The surface this nanobody covers is made of short helical stretches and their neighbouring loops, where alanines and aromatic side chains lie among glutamates and arginines. It belongs to an archaeal DUF835 domain-containing protein, and the sequence shown may be just one domain of it.

Target sequence: MMQVILRQGNLYMLQGRDPSKLFNLCNNTKNQGGKILCITRIHPNQLKEEYGIPQDQTIWISQTVGSRNINPQNMGILTETVVRFLSTNVKSIVFLEGLEYLMAQNDFTKILKFINHVYEAVAINKSIMVFSMDPRAFSAREIAFLEKCAVAIDENDEVIIRMSD

Starting nanobody: EVQLQASGGGFVQPGGSLRLSCAASGATSNFYLMGWFRQAPGKEREFVSAIFPFLDNSHYYADSVKGRFTISRDNSKNTVYLQMNSLRAEDTATYYCAWRSKDGSDGGYDYWGQGTQVTVSS

Folding the sequences together gives this model.
């Protein structure tokens, strides 16, 4: 177990089997005053009840139509939503759960385009994005592509987010 | 060369059950992700379910089928199943299985079965 400090301008992939660690990190970070967005397959009501994450800071990945919902087959809308949030809320933090669900419905090229756009957006806006993923869902080649943009964190690491001026 | 054979479709009354099978042959040691999709006449193909063998058989469902459909895998037979319970008229479609290899160039599903018809009508 290692202590890892996440810093502004960077994209991180939280590698592990249990997405609850992403949500716990999100909840701990919302108490530090930064602007936060959580994008997930978990219904917003459940996320609020289990992790204390406000519904107005959540986007639900779902085929259900709604103003705060994004269809998992529409990577373009997801990309636009994340990039717009980052550009309008400098020094913000975005959390994404459900990359495997997106991958089941989109080719990796679309996933990688999304990751590349976010990589640029976090750097420009001095923000942080953390996405959870289980590395067993990805080929070694796919992981190598992701590592060009995202810094890997192990789920067993103690993660600290530091936002500075 | 990988070949997928989907089977198990048929005619069933609303509320009934069917079990679809998708057997893979060929270079199946690269089997990575198995999905079920469906397409009704005049509609776009839509996602139904997927299973990741290398994630301890982690599996996902479209919202419209969650709680009614179950995807499973037989490791020894390179076969994926879709158990469909509480079938409704809107489940009527051609069901396709699809396989994504680890060695595929762009990701996405590399191989598709020919489909099996499911018809739910009284």
């Amino acid at each position: 177990m290692m202590q890892v400090i996440l810093r502004q301008g960077n994209l991180y992939m939280l590698q592990g089997r249990d997405p609850s660690k992403l949500f716990n990190l999100c909840n701990n970070t919302k108490n530090q005053g930064g602007k936060i967005l959580c994008i997930t397959r978990i219904h917003p009501n459940q996320l609020k009840e289990e992790y204390g994450i406000p519904q107005d800071q959540t986007i639900w990945i779902s085929q259900t139509v709604g103003s705060r919902n994004i269809n998992p087959q529409n990577m373009g809308i997801l990309t636009e939503t994340v990039v717009r949030f980052l550009s309008t809320n400098v020094k913000s933090i975005v959390f994404l759960e459900g990359l495997e669900y997106l991958m089941a419905q989109n080719d990796f090229t679309k996933i990688l385009k999304f990751i590349n756009h976010v990589y640029e957006a976090v750097a420009i806006n001095k923000s942080i994005m953390v996405f959870s993923m289980d590395p067993r869902a990805f080929s070694a080649r796919e992981i190598a592509f992701l590592e060009k943009c995202a810094v890997a964190i192990d789920e067993n690491d103690e993660v600290i987010i530091r936002m500075s001026d | 060369e990988v070949q997928l054979q989907a089977s198990g479709g048929g005619f069933v009354q609303p509320g009934g059950s069917l079990r679809l099978s998708c057997a893979a042959s060929g270079a199946t040691s690269n089997f990575y992700l198995m999905g079920w999709f469906r397409q009704a006449p005049g509609k776009e193909r839509e996602f139904v379910s997927a299973i990741f063998p290398f994630l301890d058989n982690s599996h996902y469902y479209a919202d419209s089928v969650k709680g009614r459909f179950t995807i499973s895998r037989d490791n020894s037979k390179n076969t994926v199943y879709l158990q469909m319970n509480s079938l409704r008229a809107e489940d009527t479609a051609t069901y396709y299985c699809a396989w994504r290899s680890k060695d595929g160039s762009d990701g996405g599903y590399d191989y598709w079965g020919q489909g099996t018809q499911v018809t739910v009508s009284s």

Every structure here is a model, and every gain, loss or tie is calculated rather than measured. Numbering runs sequentially along each chain, without an antibody scheme, and residues belong to the binder unless assigned to the target.

At the start, Y32 and L33 of CDR1 and F52 of CDR2 lie against a patch that includes the target's A104 and A137. D56 forms a salt bridge with target R136, and R100 of CDR3 forms one with target E142. Framework residues F47, Y60 and D63 extend the interface. Each design is compared with the reference, the best sequence so far, initially the starting nanobody.

The first design is L55M, at a CDR2 leucine that rests on the target's D134, R136 and A137. Predicted affinity is much higher, and this becomes the reference. Methionine keeps all three neighbours and also reaches target E100, while F47 gains contact with target A104 and Y32 loses a hydrogen bond to the backbone of target A137. A longer, unbranched side chain probably fits more easily along the nonpolar parts of these residues.

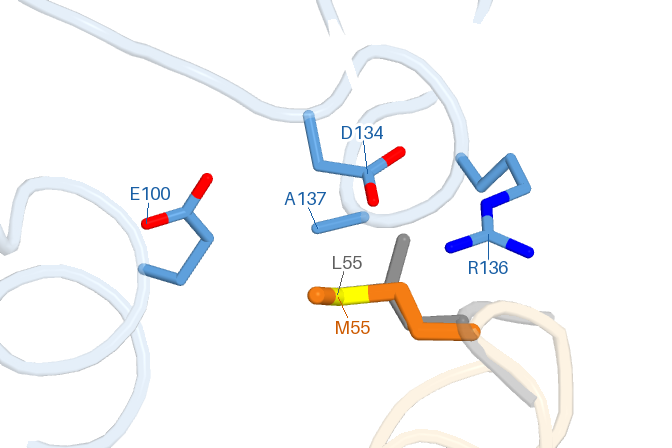
L55M beside target E100, D134, R136 and A137, with the old side chain gray, the new one orange and target residues blue. Throughout, dashed lines are the polar contacts of just the one model drawn; the discussion ignores those that don't recur across predictions.

D56E lengthens the CDR2 acid that pairs with target R136. The replacement is expected to hurt. The salt bridge survives and K102 now meets target S139, but M55 and Y60 both lose contact with target E100. Accommodating the extra methylene may shift the surrounding packing, so preserving charge is not enough.

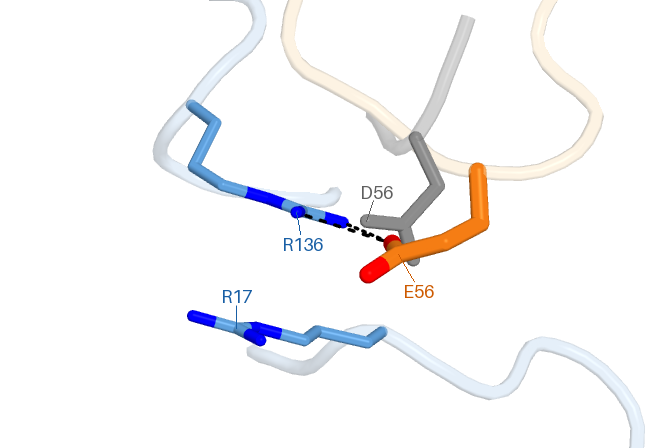
D56E near target R17 and R136, with the old binder laid onto the new pose.

In M55E+G108R+Y109E, the methionine being replaced lies on target E100, D134, R136 and A137. In CDR3, G108 grazes target D107, and Y109 contacts target A104 and hydrogen-bonds to its backbone. The calculation strongly disfavors this design. It yields no reliable binding arrangement, so new contacts cannot be read. A glutamate between target E100 and D134 could be repelled, but the three effects cannot be separated.

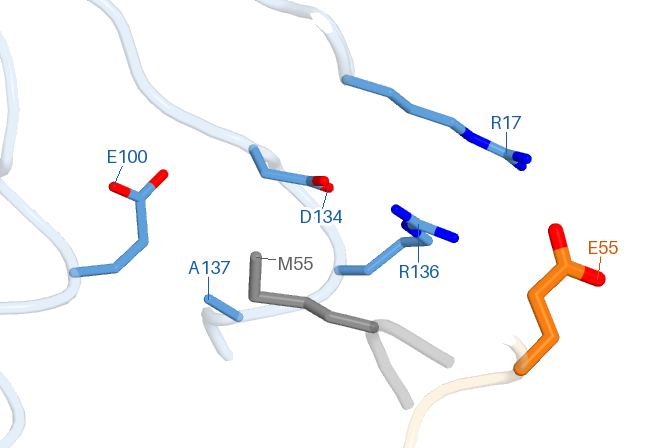
M55E laid onto the earlier design's pose, among target R17, E100, D134, R136 and A137.

Y32T+F52A+F54Y alters three aromatic residues. Y32 touches target A137 and hydrogen-bonds to target E142, F52 covers target E100, A104 and A137, and F54 only brushes target R136. The result is a far poorer predicted binder, with no dependable placement on the target. Removing two central rings plausibly leaves the patch uncovered, though no single replacement can be blamed.

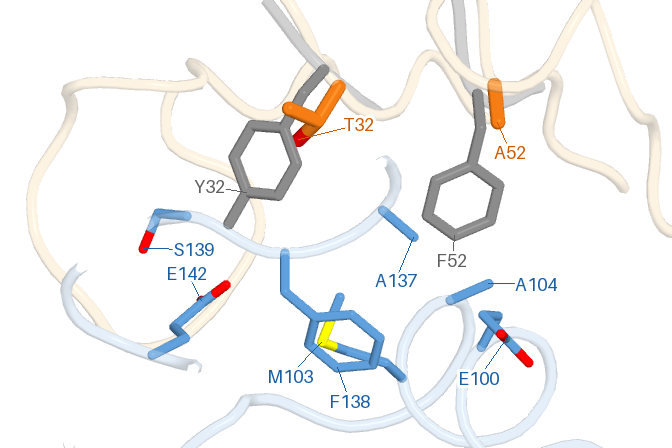
Y32T and F52A with target E100, M103, A104, A137, F138, S139 and E142.

G107R puts a long, charged side chain on a CDR3 glycine whose backbone hydrogen-bonds to that of target F108. Predicted affinity is about the same, and the reference stays. The backbone bond is gone and the arginine makes only slight contact with target D107. The position apparently has room for a side chain, but this one finds little to do.

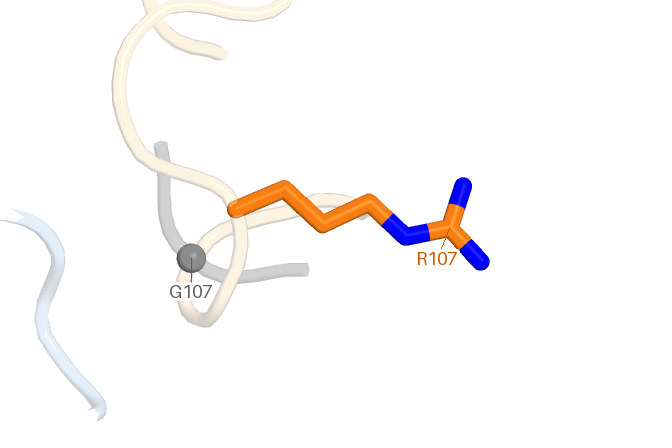
G107R, with the old binder laid onto the new pose and no target residue close enough to draw.

L33W enlarges the CDR1 leucine that sits against target A104. This design is far inferior by the score. Tryptophan does touch more, contacting target E100, A104 and A137 and hydrogen-bonding to the backbone of the last. However, F52 and M55 both lose target E100, and F52 picks up target R136. The large ring seems to displace its neighbours, a reminder that one residue's added contacts can cost the interface as a whole.

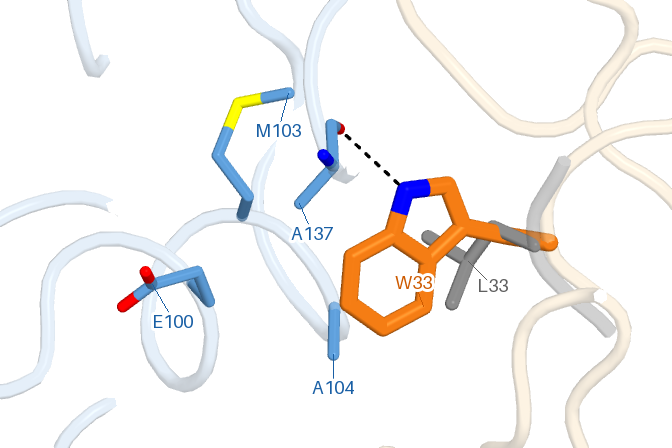
L33W with target E100, M103, A104 and A137.

P53V+F54Y+M55S rewrites three consecutive CDR2 residues. P53 has no persistent target contact, F54 skims target R136, and M55 spans target E100, D134, R136 and A137. Predicted affinity is lower. Valine and tyrosine engage no more than their predecessors, while serine only just reaches target D134 and R136. Lost methionine packing is a plausible cost, although the other replacements may contribute.

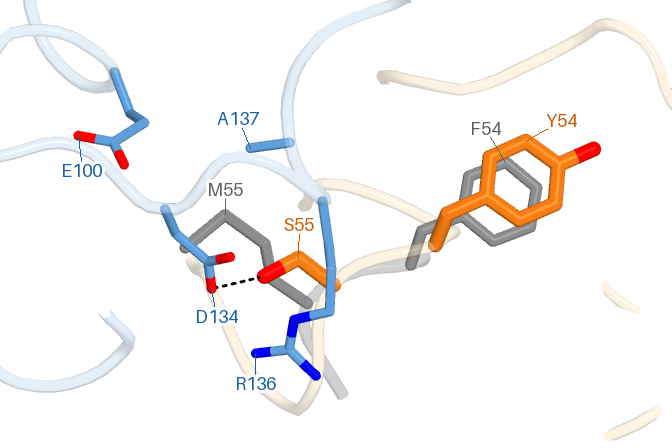
M55S and F54Y near target E100, D134, R136 and A137.

P53V alone tests the proline, which makes no lasting contact with the target. It is expected to hurt greatly. Valine makes none either, and M55 loses target E100. The contacts hardly explain so large a drop; proline's rigid ring may help shape the loop in this sequence context.

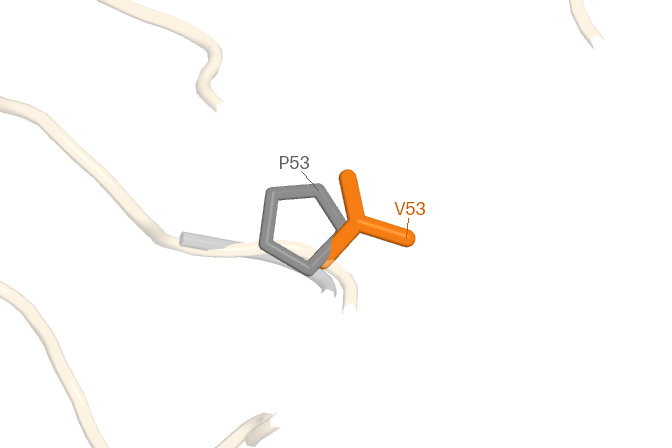
P53V, with no target residue close enough to draw.

F52L exchanges the ring lying across target E100, A104 and A137 for a smaller hydrophobic group. The design is a much poorer predicted binder, and its position on the target is uncertain. Because this replacement stands alone, it suggests that hydrophobicity is insufficient here and that the broad, flat phenyl ring matters.

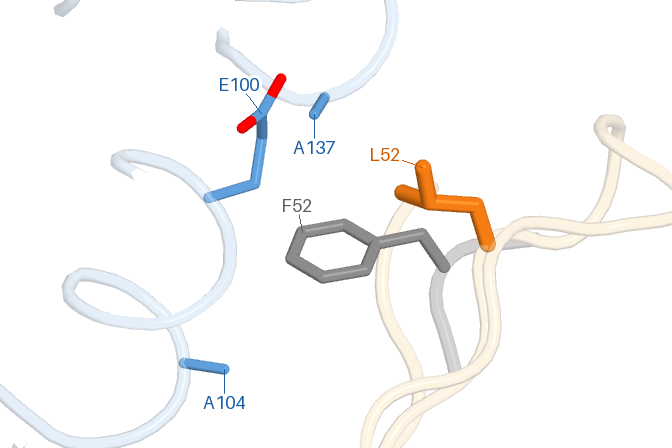
F52L with target E100, A104 and A137.

K102S shortens a CDR3 lysine that has no regular partner on the target. The calculation favors it, and it becomes the reference, carrying L55M along. Serine lightly touches target S139, while Y109 loses its packing against target A104. These small changes do not account for the gain, though shedding a flexible, unpaired positive charge may help.

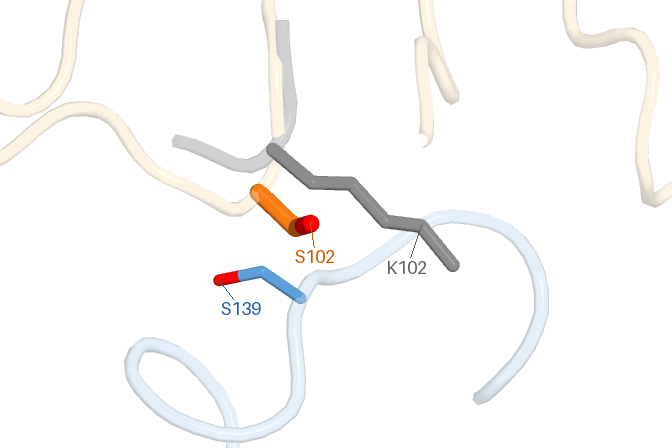
K102S beside target S139.

A50I adds branched bulk to a CDR2 alanine in marginal contact with target A104. Predicted affinity is much lower, and no trustworthy complex emerges. There is probably too little room for isoleucine, in keeping with the crowding inferred for L33W at the same target alanine.

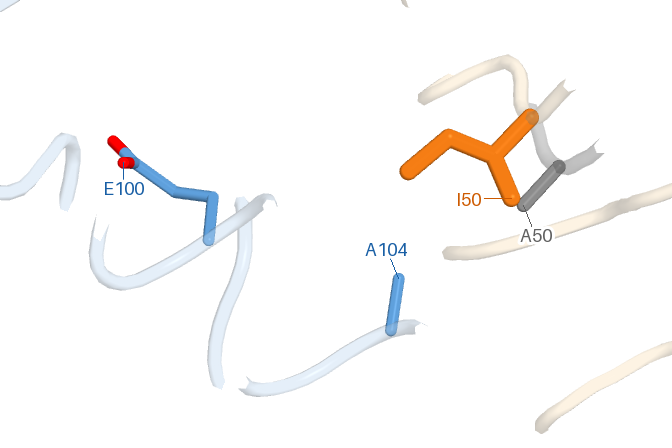
A50I near target E100 and A104.

F54S removes the ring that glances off target R136. The score is essentially unchanged, so the replacement is not kept. Serine hydrogen-bonds to the backbone of target R136, and Y109 regains its packing on target A104. Unlike F52, this phenylalanine appears dispensable.

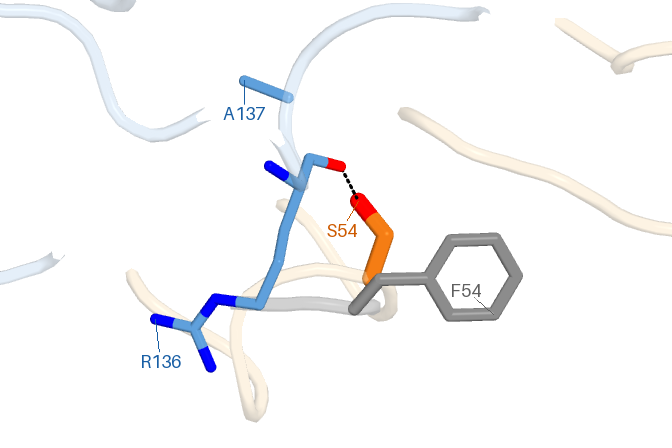
F54S beside target R136 and A137.

P53V+F54S+S58G changes two CDR2 residues with no consistent target contact, P53 and S58, together with F54 at the edge of target R136. The combination is superior by the score, and all three replacements enter the reference. V53 and G58 stay clear of the target, and S54 only grazes target R136. Elsewhere, the backbone of D106 gains a hydrogen bond to target T109, while Y32 loses target F138 and M55 loses target E100.

These contacts offer no clear explanation. Since P53V alone is strongly disfavored in an earlier reference and F54S alone is neutral, context evidently matters. Glycine might let the loop accommodate valine, but S58G is not tested separately.

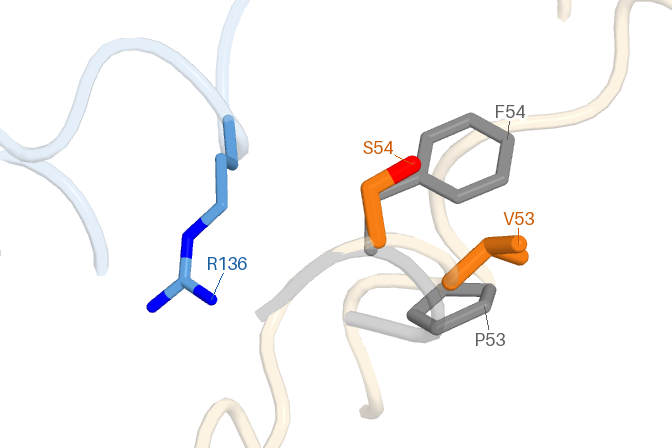
F54S and P53V near target R136.

F52G+R100G+Y109R replaces three interface residues. In the reference, F52 rests on target E100 and A137, R100 hydrogen-bonds to the backbone of target M103 and N106, and Y109 both contacts and hydrogen-bonds to target A104. The design is heavily disfavored by the calculation, which finds no convincing way to dock it. Losing the F52 ring fits the earlier results at that position, but the other two replacements may share responsibility.

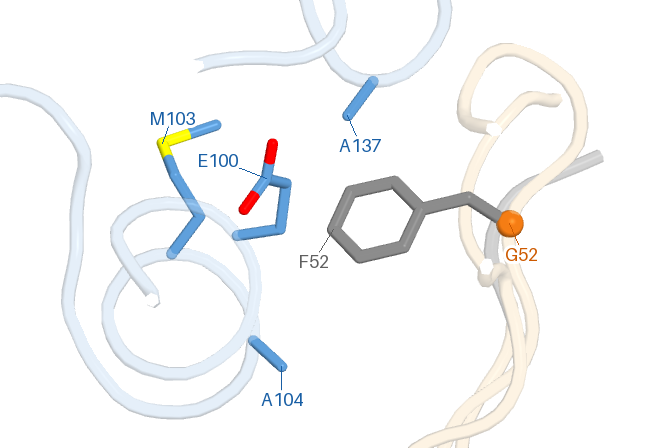
F52G laid onto the earlier design's pose, with target E100, M103, A104 and A137.

D106E+G107P+Y109K remodels CDR3. The backbones of D106 and G107 hydrogen-bond to target T109 and F108 respectively, and Y109 lies against target A104 and bonds to its backbone. This is a better predicted binder, and it becomes the reference. Proline nestles against target F108, R141 and F145, whereas E106 only brushes target S139 and R141 and K109 has no stable partner. Y32, L33 and F37 gain contacts with target F138, A104 and Q105 respectively. A compact, nonpolar ring beside two phenylalanines is an appealing explanation, though proline's contribution is not isolated.

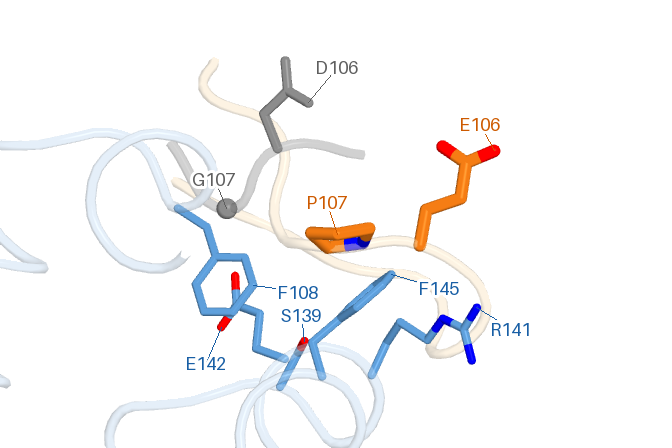
G107P and D106E with target F108, S139, R141, E142 and F145, the old binder laid onto the new pose.

That design is the best overall, combining P53V+F54S+L55M+S58G+K102S+D106E+G107P+Y109K. Its predicted affinity is far higher than the starting nanobody's, and its interface is modelled with confidence.

Final nanobody: EVQLQASGGGFVQPGGSLRLSCAASGATSNFYLMGWFRQAPGKEREFVSAIFVSMDNGHYYADSVKGRFTISRDNSKNTVYLQMNSLRAEDTATYYCAWRSSDGSEPGKDYWGQGTQVTVSS

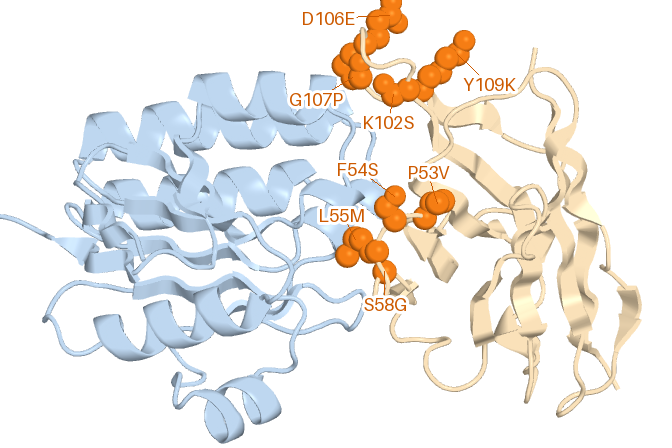
The whole final complex, with the target pale blue, the binder pale orange and side chains that differ from the start as orange spheres.

For this target, the predictions favor close, uncrowded coverage of its E100, A104 and A137 patch: phenylalanine at binder position 52, flanked by leucine at 33 and alanine at 50. They prefer flexible methionine at 55 along target D134, R136 and A137, and aspartate over glutamate at 56 opposite target R136. Y32 and R100 supply hydrogen bonds, and framework F47 and Y60 supply aromatic packing, although none is tested alone.

Toward the edges, the calculations favor serine at 102, tolerate serine at 54 and, as part of a combination, favor proline at 107 against target F108 and F145. They argue against shrinking F52, adding bulk at 33 or 50, and replacing P53 with valine without accompanying changes in the loop.